Point mutations in a minibinder designed against SarZ

The target is the bacterial HTH-type transcriptional regulator SarZ.

Target sequence: MEPYEVFHDVLVNLFQEIMDIEEKALITSEFKDISVNDMHILEAIGVKSPRNMSSVAKTLSVTVGTLTIAINSLVKKGYVNRVRSEEDRRVVLISLTEKGEKANTHHMKFHDGMIQALMKDLDEEQQKILVKSLLNLRKFFDSYRDKKE

Starting binder sequence: GNSGKNFSQKEVDEIVDKVLDAFDEYETAEEKAKAVLDIFKDFGIEVTGLDEFKVDLDFYYDEDPDNGSVYLYFVGYDEDDEPKLVEVRLR

Computed backbone of the complex, before any changes:
Amino acid sequence: MEPYEVFHDVLVNLFQEIMDIEEKALITSEFKDISVNDMHILEAIGVKSPRNMSSVAKTLSVTVGTLTIAINSLVKKGYVNRVRSEEDRRVVLISLTEKGEKANTHHMKFHDGMIQALMKDLDEEQQKILVKSLLNLRKFFDSYRDKKE
Amino acid sequence: GNSGKNFSQKEVDEIVDKVLDAFDEYETAEEKAKAVLDIFKDFGIEVTGLDEFKVDLDFYYDEDPDNGSVYLYFVGYDEDDEPKLVEVRLR
Repeated sequence: MEPYEVFHDVLVNLFQEIMDIEEKALITSEFKDISVNDMHILEAIGVKSPRNMSSVAKTLSVTVGTLTIAINSLVKKGYVNRVRSEEDRRVVLISLTEKGEKANTHHMKFHDGMIQALMKDLDEEQQKILVKSLLNLRKFFDSYRDKKE
Repeated sequence: GNSGKNFSQKEVDEIVDKVLDAFDEYETAEEKAKAVLDIFKDFGIEVTGLDEFKVDLDFYYDEDPDNGSVYLYFVGYDEDDEPKLVEVRLR
């Protein structure tokens, strides 16, 4: 397969296929009432400390309006805590519940399992080459995003 | 949305404080929405959809870090438990 065709396939098809695999794994778990996109929201909220709505929206590159609809659903389903700050009533702080932390951990373990399986099929030299290539690819898209600004 | 009025910082602060106070004073979505509509009428803000919140109503203040635009997002559910969002730009 020519390099151009491999790159094109990755950009057009492979990422969506990975998302589909993620979703199927999620549907068979105890967290089947939330989407893969919801899992990314839980990951963006994280476990370090409560975060304000605007900062989480920025991490996800969505509007606060879009995020609020998803957060309302996640609060109702018991994954997310939401509280208005007493120091500045304009600030809404969000954090994960125990259920939300379990869902986030499950999602992260799914990714770890996939990476382990991928790496198991590669010898040490193949792993080094793959890692170097992925870092170069990442650097390219980071540069592209910065120039687009 | 709203009319696209461009309020001063002092006006934004006053509107937001009044909305916050209304949300502290009233419990039901209908009472909160009515209070907000009254506040908005006082400032010449015309908005549609606030009266459709029947089950739940909350709001979020947001200032866009890139251009300084200020929004209030009203979010909740109608009587059919359908999610609703009303966006109001203050600046």

All structures and binding effects are predictions from modelled interfaces, not measurements.

Round 1 tests p.Val16Leu in the binder's first helix, where valine rests against target Arg90. In this model, the mutation appears to leave the binder worse at binding, and the starting design remains the parent. Leucine also reaches Arg90, so the contacts do not explain the loss, though its extra bulk may fit poorly.

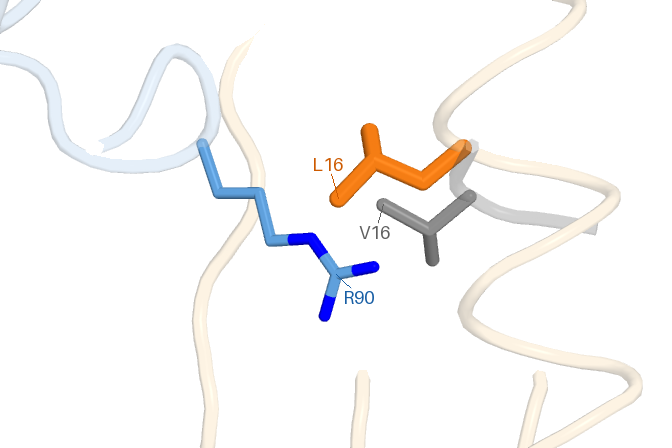
Close-up of p.Val16Leu and target Arg90, with the old side chain gray, the new one orange and the target blue. Here and below, any dashes link polar atoms that lie close in one sampled model; only those that persist from model to model count as bonds in the text.

Round 2 introduces p.Leu85Trp in the third strand, where leucine touches target Gly65 and Ile69. Bearing this mutation, the binder is predicted to bind far less strongly, and the parent stands. Tryptophan retains only Ile69, while binder Tyr61 loses its hydrogen bond to target Arg90 and binder Val75 loses contact with target Asn72. The large ring probably shifts how the binder sits on the target helix.

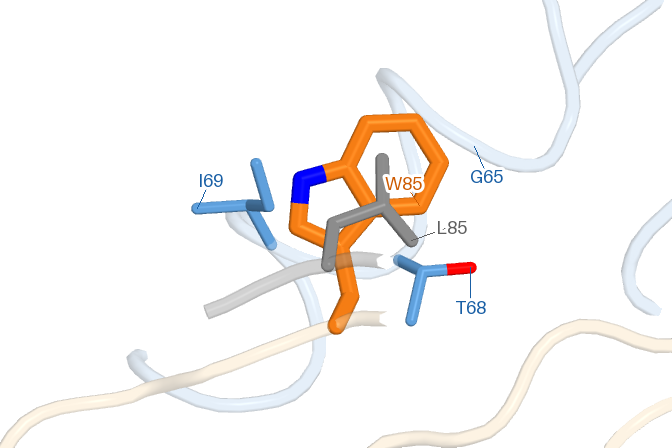
Close-up of p.Leu85Trp with target Gly65, Thr68 and Ile69.

In round 3, p.Asp13Ile replaces a first-helix aspartate that forms a salt bridge with target Arg90. Once it is made, the binder is expected to grip more loosely than the parent, so Asp13 stays. Isoleucine only grazes Arg90. Binder Asp17 gains a salt bridge to target Arg89, and binder Asp58 switches from target Arg84 to Arg82, but these apparently do not compensate for the lost charge pair.

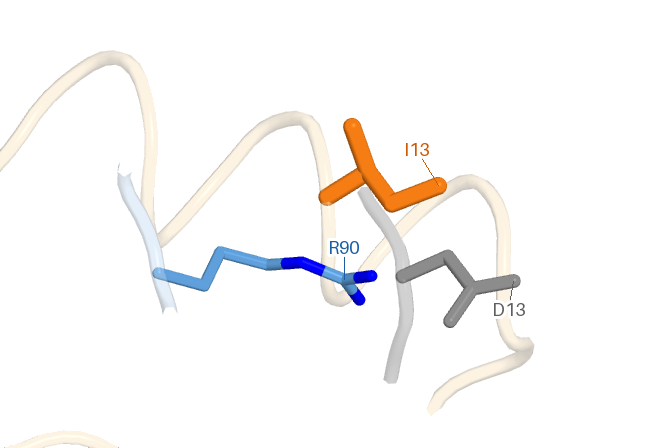
Close-up of p.Asp13Ile with target Arg90.

Round 4 tests p.Asp81Glu in the third strand, where aspartate pairs with target Lys76. For this variant, the modelled interface binds about as well, and the parent is retained. Glutamate makes no lasting target contact, suggesting that the original salt bridge contributes little.

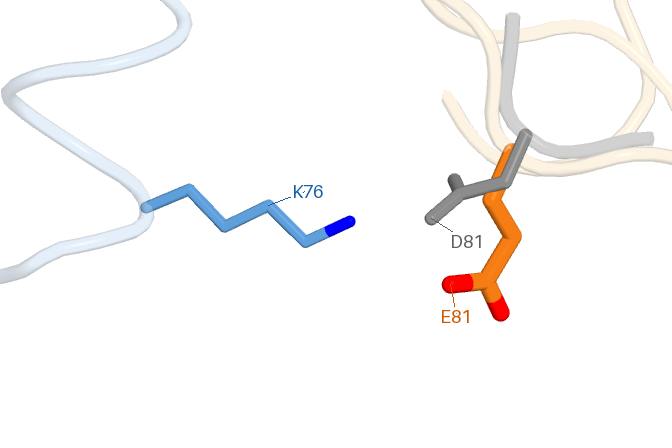
Close-up of p.Asp81Glu with target Lys76.

Round 5 makes p.Pro83Asn in the same strand, where proline has no consistent target contact. The mutation is predicted to enhance affinity, and the variant becomes the parent. Asparagine lies against target Ile69 and hydrogen-bonds to its backbone and to target Asn72, while binder Asp58 adds a salt bridge to target Arg82. The gain probably comes from the side-chain amide, which can both donate and accept hydrogen bonds along this target helix.

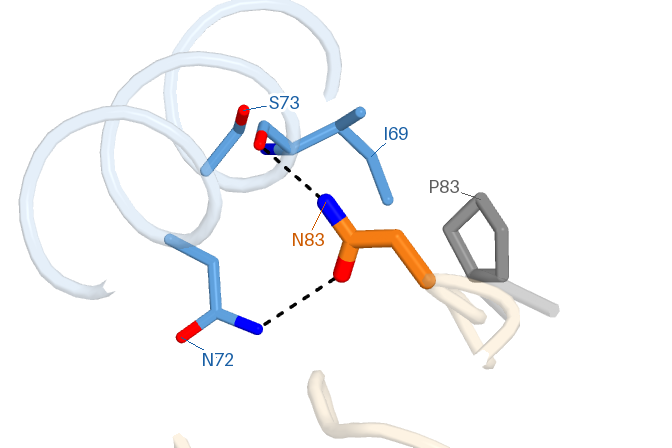
Close-up of p.Pro83Asn with target Ile69, Asn72 and Ser73.

Round 6 introduces p.Tyr73Ser in the second strand, where tyrosine covers target Val64 and Gly65. The computed effect on affinity is detrimental, and Tyr73 is kept. Serine has no steady contact with the target and is probably too short to cover this nonpolar patch.

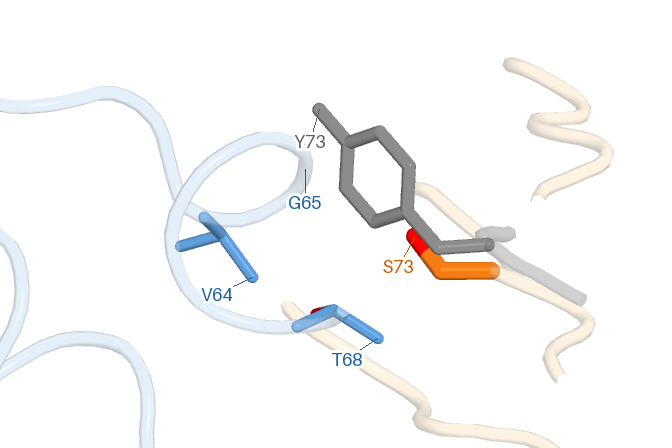
Close-up of p.Tyr73Ser with target Val64, Gly65 and Thr68.

In round 7, p.Asp58Phe replaces the first-strand aspartate that pairs with target Arg82 and Arg84. In this model, the mutation appears to improve binding, and it joins p.Pro83Asn in the parent. Phenylalanine lies against target Arg82 and Val92. Binder Tyr73 now also reaches target Thr68, while binder Leu85 loses target Gly65. Burying a ring against the valine and arginine side chains plausibly outweighs salt bridges that must compete with water.

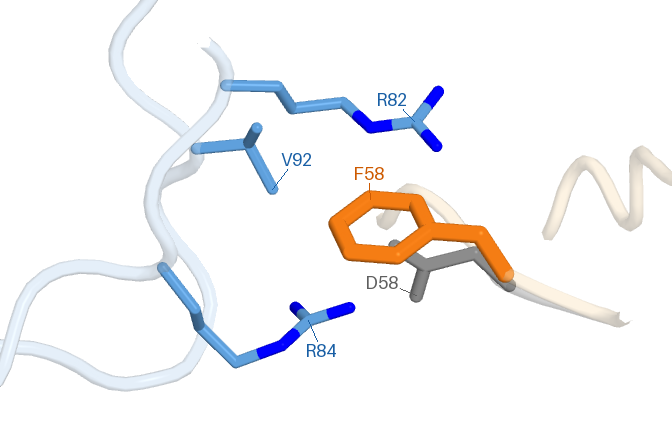
Close-up of p.Asp58Phe with target Arg82, Arg84 and Val92.

Round 8 tests p.Tyr77Trp in the second strand, where tyrosine leans on target Lys76. With this mutation, the binder is predicted to bind with similar strength, and the parent stands. Tryptophan touches target Ser73 as well as Lys76, but binder Tyr73 loses target Thr68, so the changes may cancel.

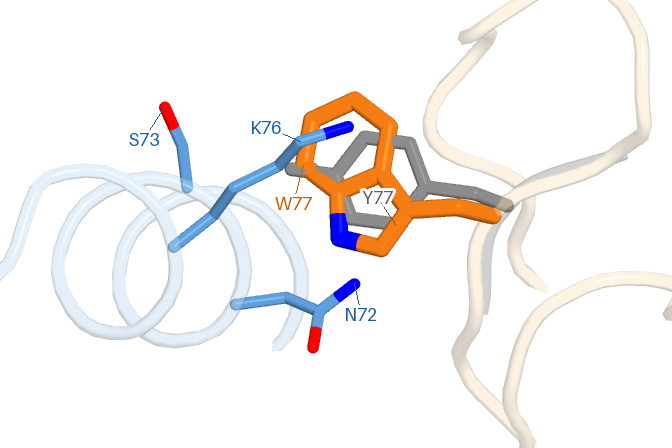
Close-up of p.Tyr77Trp with target Asn72, Ser73 and Lys76.

Round 9 makes p.Asp80Asn at a binder loop position with no lasting target contact. The binder is then expected to grip about as tightly as the parent, which is retained. Asparagine also stays clear of the target, so this charge seems unimportant for binding.

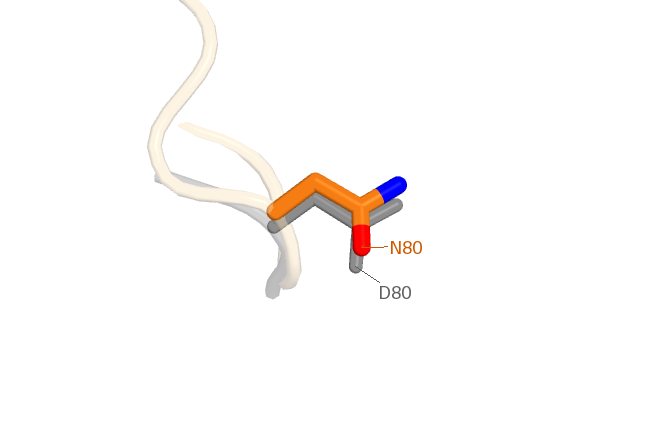
Close-up of p.Asp80Asn, with no target residue near enough to draw.

Round 10 introduces p.Asp62His in the first strand, where aspartate hydrogen-bonds to target Ser54 and touches target Val64. The modelled interface binds much as before, and Asp62 stays. Histidine keeps the Val64 contact without the hydrogen bond, and binder Tyr73 loses target Thr68. Neither lost interaction appears essential.

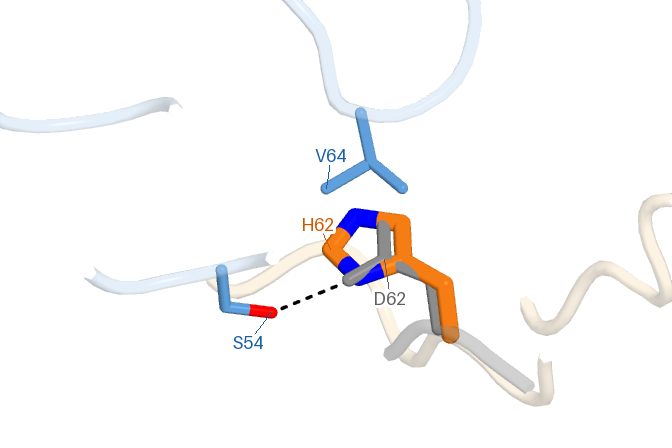
Close-up of p.Asp62His with target Ser54 and Val64.

In round 11, p.Ser3Glu alters a binder loop residue that lies away from the target. The mutation is predicted to be roughly affinity-neutral and is not kept. Glutamate finds no partner either, presumably being too distant from the target's positive charges.

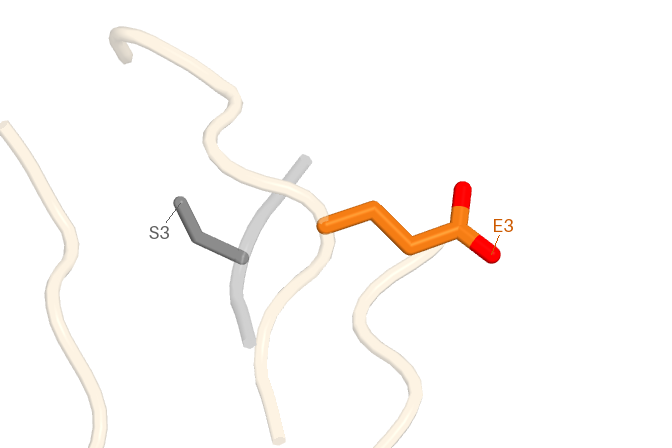
Close-up of p.Ser3Glu, with no target residue near enough to draw.

Round 12 tests p.Glu63Pro in the first strand, where glutamate has no regular target contact. Essentially no effect on affinity is expected, and the parent is unchanged. Proline is likewise out of reach. Binder Asp13 settles against target Arg90 and binder Asp17 forms a salt bridge with it, without evident benefit.

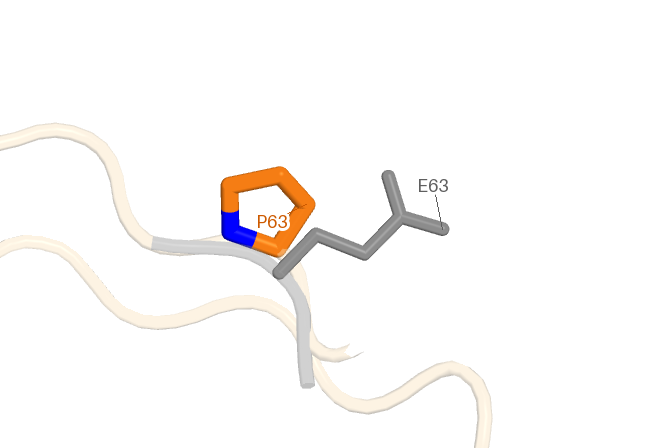
Close-up of p.Glu63Pro, with no target residue near enough to draw.

Round 13 makes p.Val16Ala at the first-helix valine that rests on target Arg90. In this model, the binder appears no better or worse at binding, and Val16 stays. Alanine only brushes Arg90, binder Asp17 gains a salt bridge to that arginine, and binder Tyr73 loses target Thr68. Together with the leucine result, this suggests that position 16 tolerates shrinking better than enlargement.

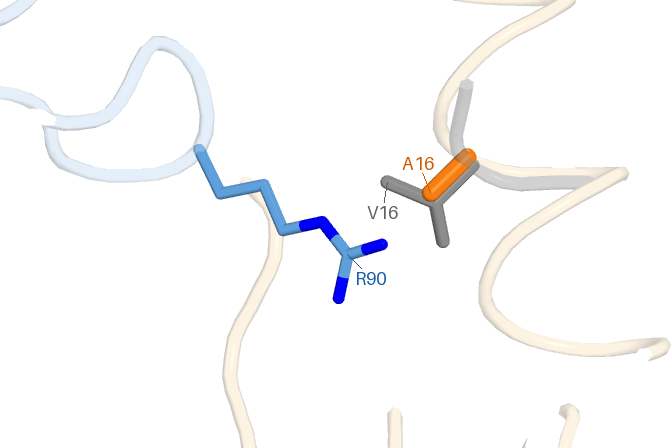
Close-up of p.Val16Ala with target Arg90.

Round 14 introduces p.Tyr77Phe at the second-strand tyrosine beside target Lys76. Bearing it, the binder has about the same predicted binding strength, and the parent stands. Phenylalanine touches target Asn72 and Lys76, while binder Tyr73 again loses target Thr68. The hydroxyl at position 77 seems dispensable.

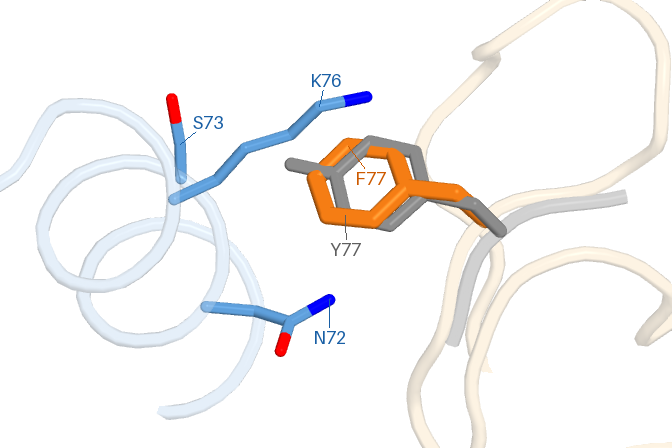
Close-up of p.Tyr77Phe with target Asn72, Ser73 and Lys76.

In round 15, p.Lys32Arg changes a second-helix residue with no persistent target contact. Once it is made, the expected grip is close to that of the parent, which is kept. Arginine preserves the charge and also lies outside the interface, which probably explains the result.

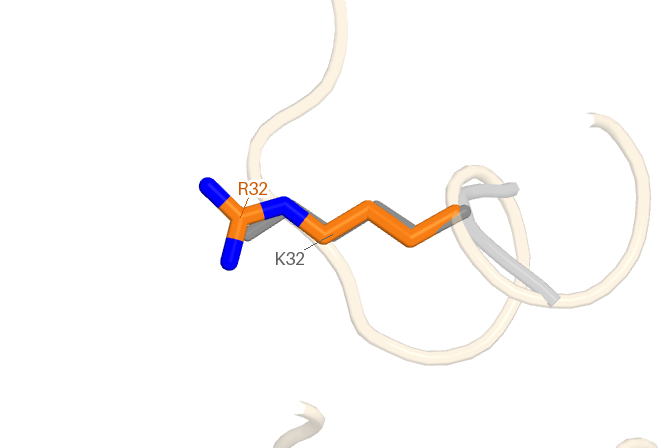
Close-up of p.Lys32Arg, with no target residue near enough to draw.

Round 16 tests p.Gly76Glu in the second strand, where glycine just grazes target Asn72. For this variant, the modelled interface binds worse, and Gly76 stays. Glutamate also makes only marginal contact with Asn72, and binder Asn83 loses its hydrogen bond to that residue. The added side chain may disturb the local geometry while offering nothing in return.

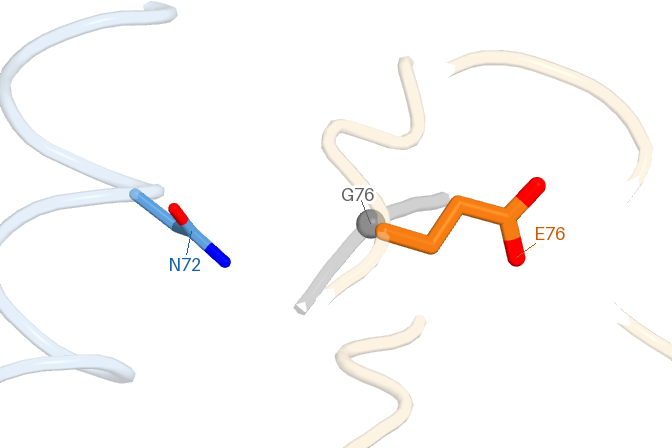
Close-up of p.Gly76Glu with target Asn72.

Round 17 makes p.Val75Trp in the same strand, where valine sits against target Thr68 and Asn72. The mutation is predicted to reduce affinity sharply and is discarded. Tryptophan keeps those contacts and extends to target Arg82, which also gains a salt bridge from binder Asp56. Binder Tyr60 loses its packing against target Thr68 and Arg82 and its hydrogen bond to the latter, engaging target Ser54 and Val64 instead. The indole probably crowds Tyr60 out of a favorable site.

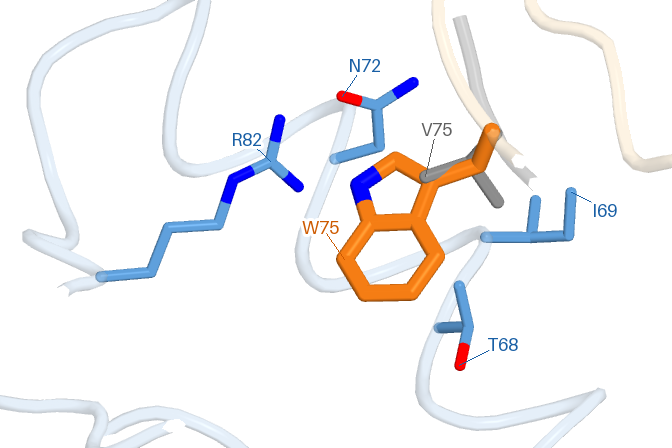
Close-up of p.Val75Trp with target Thr68, Ile69, Asn72 and Arg82.

The best design carries p.Asp58Phe and p.Pro83Asn. Its interface is modelled with confidence, and it is predicted to bind far better than the starting design.

Final binder sequence: GNSGKNFSQKEVDEIVDKVLDAFDEYETAEEKAKAVLDIFKDFGIEVTGLDEFKVDLFFYYDEDPDNGSVYLYFVGYDEDDENKLVEVRLR

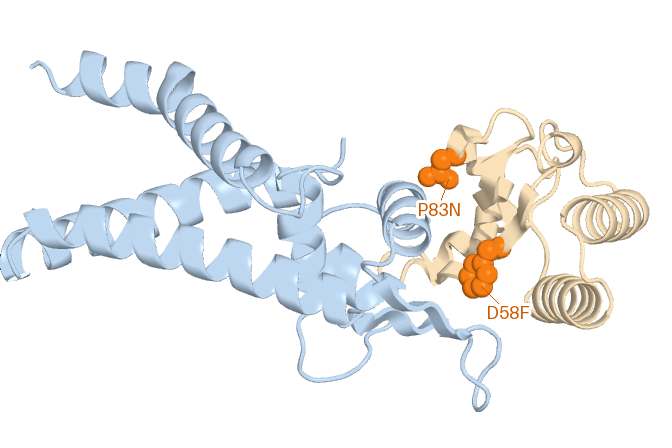
The final complex, with the target pale blue, the binder pale orange and the side chains from p.Asp58Phe and p.Pro83Asn as orange spheres.

Against the target strands bearing Arg82, Arg84 and Val92, the predictions favor an aromatic binder surface. Phenylalanine outperforms aspartate at position 58 despite the nearby positive charges. Beside it, binder Phe59 makes a backbone hydrogen bond to target Arg84, binder Tyr60 spans target Met53, Thr68, Arg82 and Val92, and binder Tyr61 engages target Arg90, although no round mutates these three. The target loop bearing Arg89 and Arg90 is met by acidic side chains, with direct support for binder Asp13 and only contact evidence for binder Asp21 and Asp24.

Along the target helix from Val64 to Lys76, the predictions favor a hydrogen-bonding amide at binder position 83, an aromatic ring at 73, aliphatic residues of modest size at 75 and 85, and glycine over glutamate at 76. Position 77 accepts each aromatic tried, and the mutations at 62, 81 and sites away from the target make little difference. The models disfavor isoleucine at 13, leucine at 16, serine at 73 and, most strongly, tryptophan at 75 or 85.